User: The target is a CAP-Gly domain-containing protein from Clupeocephala.

Target sequence: MDLQIGHRVRVLLPTGRISTGTLRYLGQPHGSSDFYLGVELELAENVKEVGTYQGQCYFDCKPGHGAFVAFSKLLLAWE

Starting nanobody, numbered sequentially along its chain: QVQLQESGGGLVQAGGSLRLSCAASGNIDGINVFGWYRQAPGKEREFVAGIFLIYTLYADSVKGRFTISRDNAKNTVYLQMNSLKPEDTAVYYCAATDSATGTRYWGQGTQVTVSS

This is the structural model for those sequences.
Amino acid sequence: MDLQIGHRVRVLLPTGRISTGTLRYLGQPHGSSDFYLGVELELAENVKEVGTYQGQCYFDCKPGHGAFVAFSKLLLAWE
Amino acid sequence: QVQLQESGGGLVQAGGSLRLSCAASGNIDGINVFGWYRQAPGKEREFVAGIFLIYTLYADSVKGRFTISRDNAKNTVYLQMNSLKPEDTAVYYCAATDSATGTRYWGQGTQVTVSS
Repeated sequence: MDLQIGHRVRVLLPTGRISTGTLRYLGQPHGSSDFYLGVELELAENVKEVGTYQGQCYFDCKPGHGAFVAFSKLLLAWE
Repeated sequence: QVQLQESGGGLVQAGGSLRLSCAASGNIDGINVFGWYRQAPGKEREFVAGIFLIYTLYADSVKGRFTISRDNAKNTVYLQMNSLKPEDTAVYYCAATDSATGTRYWGQGTQVTVSS
């Protein structure tokens, strides 16, 4: 299954929570050594992200709903 | 403790195809994420394609032309590169990630040169 922007995802957050969201970014942010998934979470979690990574914006989302997740933390994706 | 060996690089004319292979050996029990990266002279290493379980993802510059696949029986990951362009010229690296620890392993690279 090829991951695409708009796919629904279930991910393991750095906090240890399992959360559902929508895939908004696929790429390697500046300053990262890895490829990341940018996810707009359905619920505001304890994350305070807005689609930014180290001060650069990579996608728009509702305030407090943005997360960057390593590819290995993807649990499930669907259309 | 994980070793990755790339092969299949070479010289090809624009519009041609190549298939890269990455054989994984050693203690691979926790290794579930594989990827291909590339680095052209004077440029930063960039992501090309990744595979995790049944999921694949591609950089925009290669989508529709490159296909990543995995043969679990052989512990080998492939990159099928079609419709090659001079811009695809780079050293291609295989990478593997331990899903539990986040530890990343790299191959030594294989040169791909696309002539116009």

Expert: All structures and effects on binding described here are computed predictions, not laboratory measurements.

User: What happens with Gly50 to Leu and Ile51 to Phe, both in the binder's CDR2?

Expert: This pair is predicted to be very harmful. Both original residues only graze target Phe71. The variant cannot be placed on the target with confidence, so there are no new contacts to show which replacement is responsible. The starting sequence remains the working design.

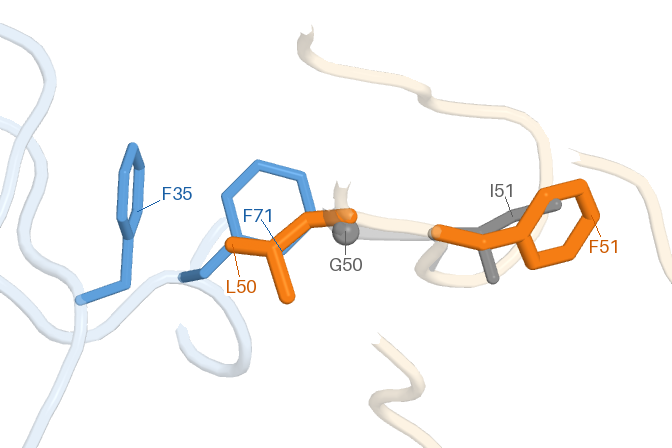
Gly50 to Leu and Ile51 to Phe, with old side chains in gray, new ones in orange, and target Phe35 and Phe71 in blue. Here and below, any dashes link polar atoms that lie close in one sampled model; the description keeps to bonds found in a majority of the models.

User: What about Tyr55 to Val with Thr56 to Leu, also in CDR2?

Expert: These are expected to hurt and are not kept. Binder Tyr55 lies against target Met1, Leu3, Phe71, Leu74, Leu76 and Ala77, and hydrogen bonds to the Ala77 backbone. Binder Thr56 pairs its backbone with target Met1 and Leu3, and makes further hydrogen bonds to Met1 and Asp2. The variant has no reliable pose, but valine probably covers less of this hydrophobic patch, and leucine lacks threonine's hydroxyl.

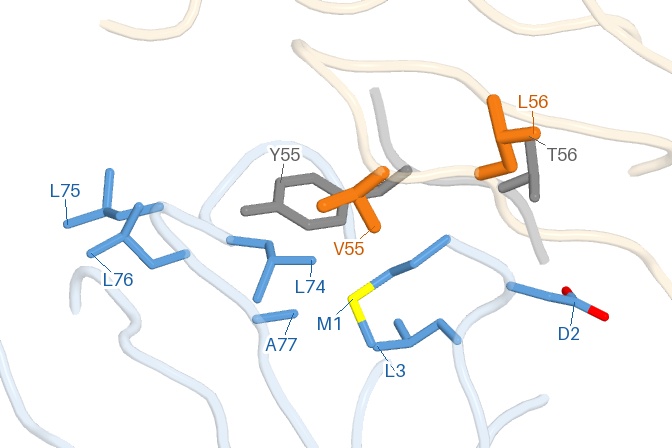
Tyr55 to Val and Thr56 to Leu, with target Met1 through Leu3 and Leu74 through Ala77.

User: And Phe52 to Arg in the same loop?

Expert: It is predicted to be helpful, and this variant becomes the working design. Phenylalanine rests against target Phe71, Ser72 and Leu74. Arginine still touches the first two and hydrogen bonds to the Leu74 backbone, suggesting that the site suits a long side chain with a donor at its tip. Binder Val33 also gains contact with target Phe71, and binder Ser99 gains a backbone hydrogen bond to target Lys73.

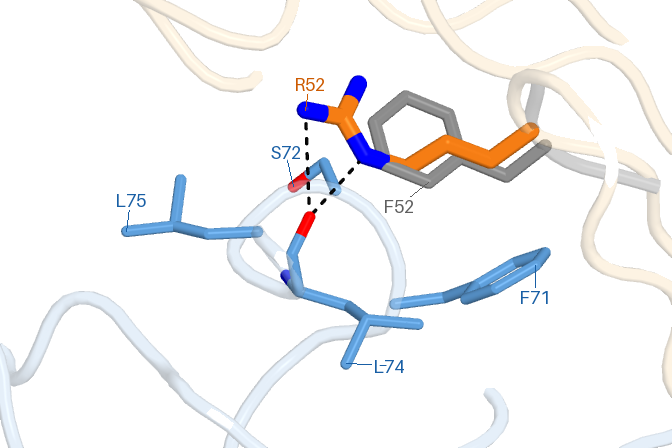
Phe52 to Arg, with target Phe71, Ser72, Leu74 and Leu75.

User: How do Thr56 to Arg in CDR2 and Arg104 to Lys in CDR3 fare?

Expert: Together they are expected to help, and both are carried forward. Binder Arg56 preserves the backbone pairing with target Met1 and Leu3, trading threonine's additional hydrogen bonds for packing against target Asp2. Binder Lys104 retains the salt bridge to target Asp34, without arginine's packing. A positive charge near Asp2 may contribute, but neither replacement can be credited alone.

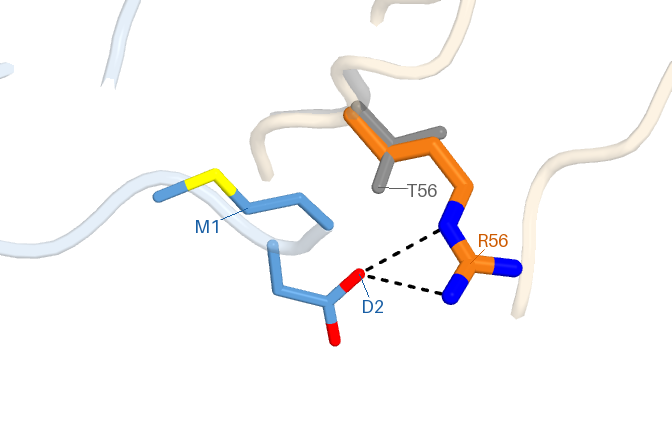
Thr56 to Arg, with target Met1 and Asp2.

User: What does Leu57 to Trp do in CDR2?

Expert: It is predicted to be damaging, so leucine stays. Leucine contacts target Phe35 and Phe71. Tryptophan reaches target Leu3 as well, but binder Tyr55 loses its contact with Phe71. The large ring may be crowding a neighbor on the same hydrophobic surface.

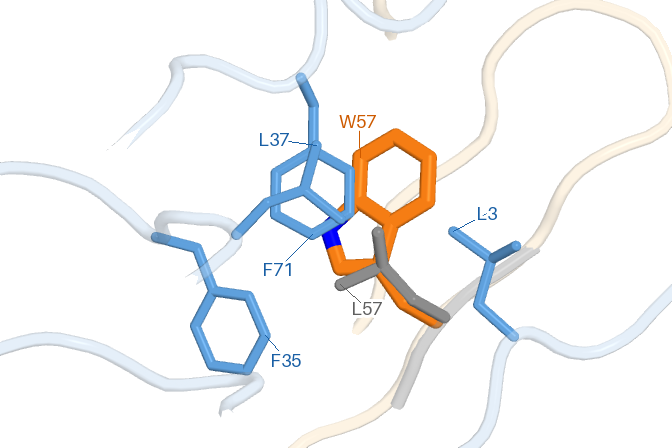
Leu57 to Trp, with target Leu3, Phe35, Leu37 and Phe71.

User: What about Leu57 to Val, with Gly102 to Asp in CDR3?

Expert: The combination is predicted to be advantageous and enters the working design. Binder Val57 keeps leucine's contacts with target Phe35 and Phe71 and adds Leu3. Where glycine has no steady partner, binder Asp102 forms a salt bridge with target Lys73. Binder Arg52 also settles against target Leu74. The gain could come from the compact hydrophobic fit, the new charge pair or both.

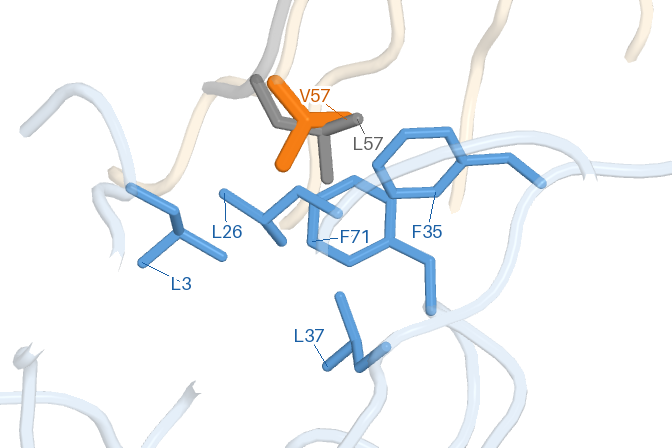
Leu57 to Val, with target Leu3, Leu26, Phe35, Leu37 and Phe71.

User: How does Tyr55 to Trp compare?

Expert: It is predicted to be tolerated, with no real gain, so tyrosine stays. Tryptophan covers the same target residues plus Leu75, but gives up the hydrogen bond to the target Ala77 backbone. Either large aromatic ring appears able to cover this patch.

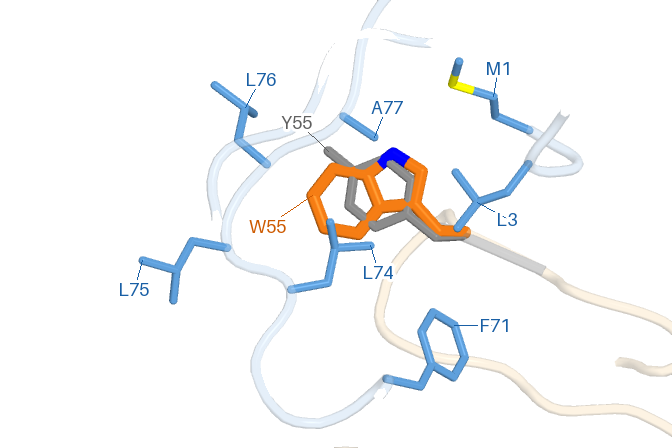
Tyr55 to Trp, with target Met1, Leu3, Phe71 and Leu74 through Ala77.

User: And Gly50 to Ile?

Expert: This is expected to make little difference and is not adopted. Glycine scarcely reaches target Phe71, whereas isoleucine presses against both Phe35 and Phe71. Binder Phe47 and Val57 gain packing against target Gln28 and Leu26, respectively. However, binder Tyr37 loses its hydrogen bond and packing with target Asp34, and binder Arg52 loses its packing with target Leu74. The gains and losses may cancel.

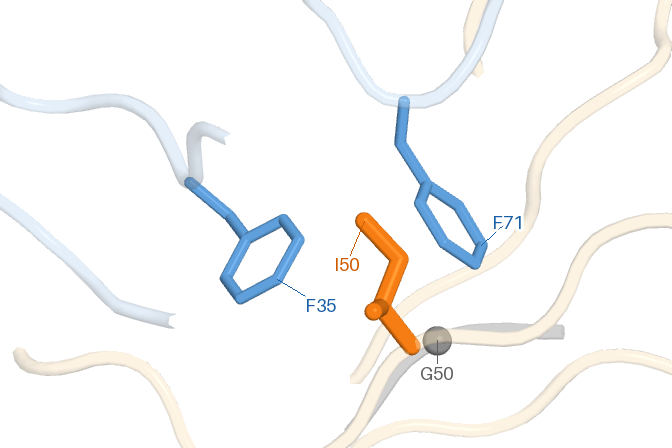
Gly50 to Ile, with target Phe35 and Phe71.

User: What comes of Ile51 to Val?

Expert: It is predicted to be harmless but no better, leaving the working design unchanged. Both side chains only brush target Phe71, so removing one carbon probably matters little to the interface.

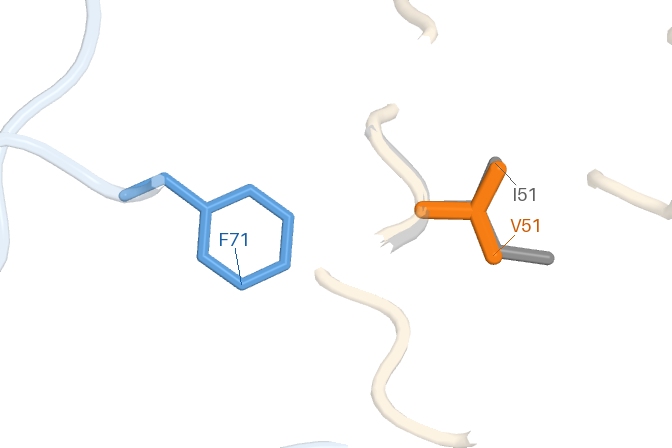
Ile51 to Val, with target Phe71.

User: What about Arg56 to Lys?

Expert: Lysine is expected neither to help nor to hurt, and arginine stays. Both make the same backbone hydrogen bonds with target Met1 and Leu3, and both are positively charged, which likely makes them interchangeable here.

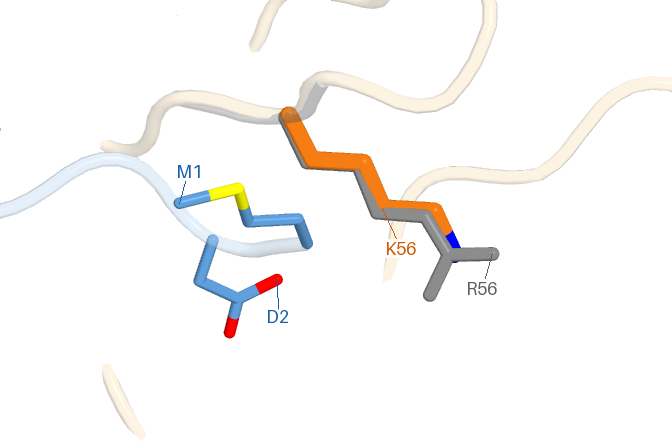
Arg56 to Lys, with target Met1 and Asp2.

User: How does a variant with Arg52 to Asp and Val57 to Glu fare?

Expert: It is predicted to be severely damaging and is dropped. No trustworthy pose emerges, so any explanation rests on the old contacts. Aspartate's side chain cannot donate arginine's hydrogen bond to the target Leu74 backbone, while glutamate would bring a charge among hydrophobic target Leu3, Phe35 and Phe71. Either or both could be responsible.

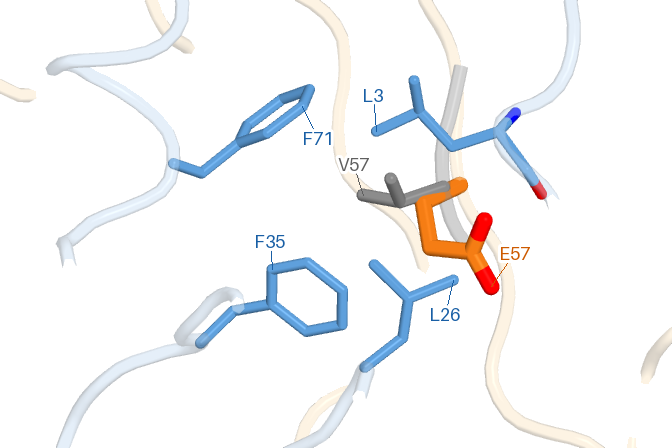
Val57 to Glu, with target Leu3, Leu26, Phe35 and Phe71.

User: And Ile51 to Phe with Tyr58 to Gln, both in CDR2?

Expert: This pair is predicted to be harmful, and neither is kept. Before and after, binder position 51 only skims target Phe71, as position 58 does target Asp2. Binder Asn32 loses a hydrogen bond to the target Ser72 backbone, but the contacts do not clearly explain the result. Phenylalanine at 51 also features in the first variant, making it a suspect without isolating its effect.

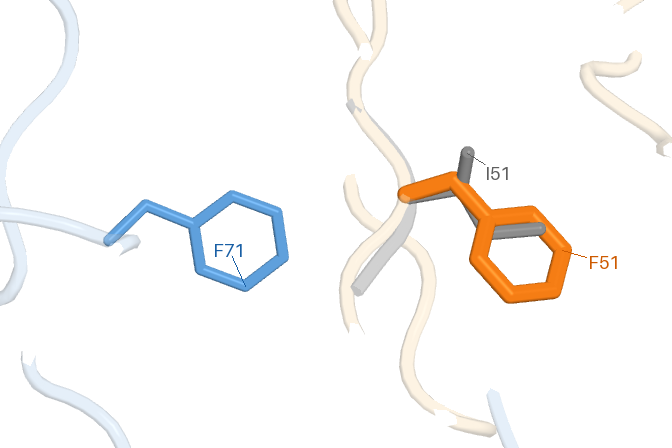
Ile51 to Phe, with target Phe71.

User: What happens with Tyr55 to Leu and Asp102 to Pro?

Expert: They are expected to hurt greatly, so the working design stands. Binder Leu55 still touches target Met1, Leu74 and Ala77, but loses Leu3, Phe71, Leu76 and the hydrogen bond to Ala77. Proline removes the salt bridge to target Lys73. Binder Asn32 also loses its bond to target Ser72, and binder Arg52 its packing against target Leu74. Reduced hydrophobic coverage and the missing charge pair plausibly both contribute.

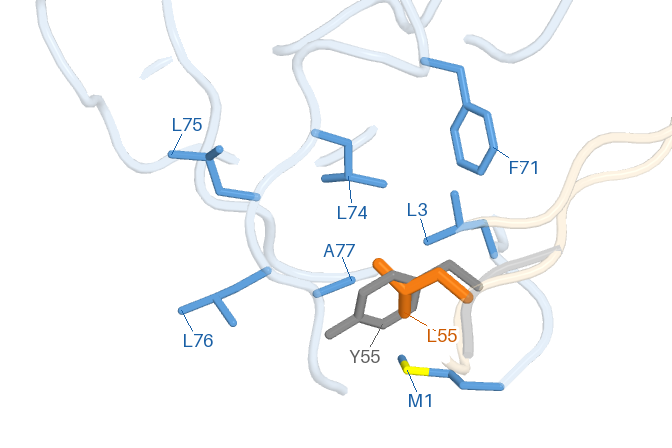
Tyr55 to Leu, with target Met1, Leu3, Phe71 and Leu74 through Ala77.

User: What about Val33 to Glu in CDR1 with Ile54 to Leu in CDR2?

Expert: The pair is predicted to be tolerated without benefit and is not carried forward. Binder Glu33 keeps valine's contacts with target Phe71 and Ser72 and adds a hydrogen bond to the Ser72 backbone. Binder Leu54 preserves the backbone bond to target Met1. Binder Arg52 gains hydrogen bonds to the target backbone at Phe71 and Ser72 but stops packing against Leu74, and binder Asn32 loses its bond to target Ser72. It looks like an even exchange.

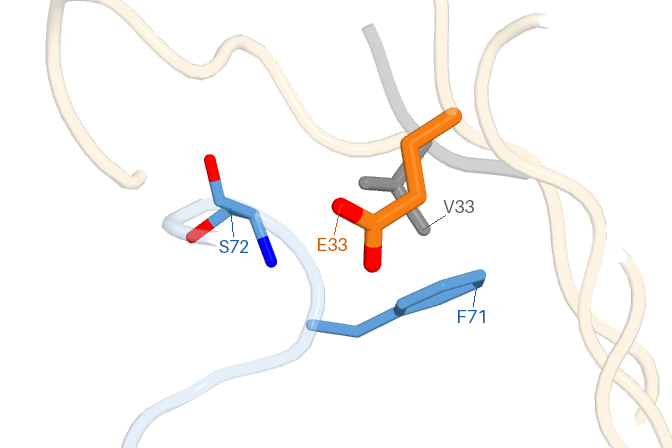
Val33 to Glu, with target Phe71 and Ser72.

User: And Val33 to Leu?

Expert: That replacement is predicted to be neutral, so valine stays. Leucine likewise sits against target Phe71 and Ser72. Binder Arg52 gains a hydrogen bond to the target Ser72 backbone as binder Asn32 loses one, and Arg52 no longer leans on target Leu74. Position 33 seems to accept varied side chains.

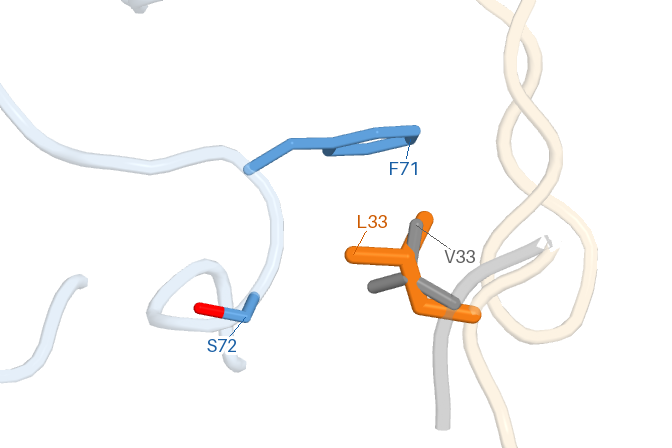
Val33 to Leu, with target Phe71 and Ser72.

User: What does Arg52 to Trp do?

Expert: It is expected to hurt, and arginine is retained. Tryptophan keeps the contacts with target Phe71, Ser72 and Leu74 and adds a hydrogen bond to the Phe71 backbone, while binder Val57 reaches target Leu26. Yet binder Asn32 loses its bond to target Ser72, and binder Tyr37 loses its hold on target Asp34. The rigid ring may shift the binder, though similar losses occur in tolerated variants, so the explanation is uncertain.

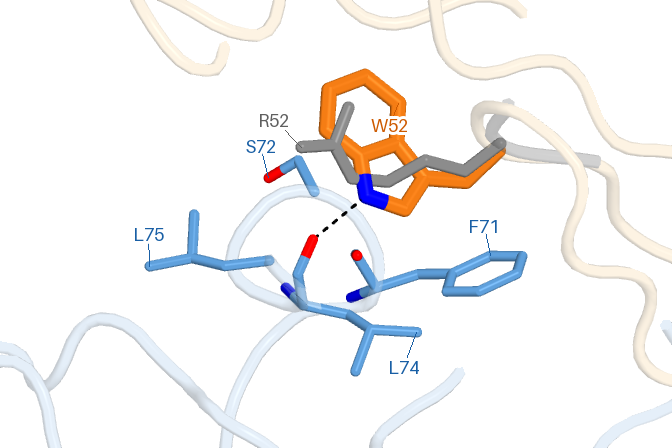
Arg52 to Trp, with target Phe71, Ser72, Leu74 and Leu75.

User: Which design is best overall?

Expert: It is the working design carrying Phe52 to Arg, Thr56 to Arg, Leu57 to Val, Gly102 to Asp and Arg104 to Lys. Together these are predicted to be highly advantageous over the start, with moderate confidence in the modelled interface.

Final sequence: QVQLQESGGGLVQAGGSLRLSCAASGNIDGINVFGWYRQAPGKEREFVAGIRLIYRVYADSVKGRFTISRDNAKNTVYLQMNSLKPEDTAVYYCAATDSATDTKYWGQGTQVTVSS

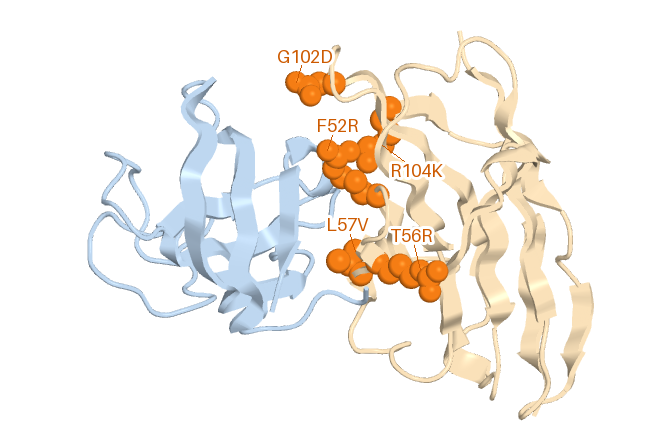
The whole final complex, with the target in pale blue, the binder in pale orange and side chains that differ from the start as orange spheres.

User: What does this target want from a binder?

Expert: The predictions favor a CDR2 that covers the hydrophobic surface around target Phe71, with a large aromatic residue at binder position 55 and a compact hydrophobic one at 57. At binder position 52 they favor arginine, which combines packing with a hydrogen bond to the target backbone. Binder positions 54 and 56 hold the target's N-terminal backbone, with arginine or lysine serving equally at 56.

Around this core, the favored design matches charges, pairing binder Asp102 with target Lys73 and binder Lys104 with target Asp34. In the binder's framework, Tyr37 meets target Asp34 and Phe47 meets target Phe35.

The predictions argue against tryptophan at binder position 52 or 57, even though it adds local contacts. On the less direct evidence of paired replacements, they also discourage smaller aliphatic residues at 55, acidic residues at 52 and 57, phenylalanine at 51 and proline at 102.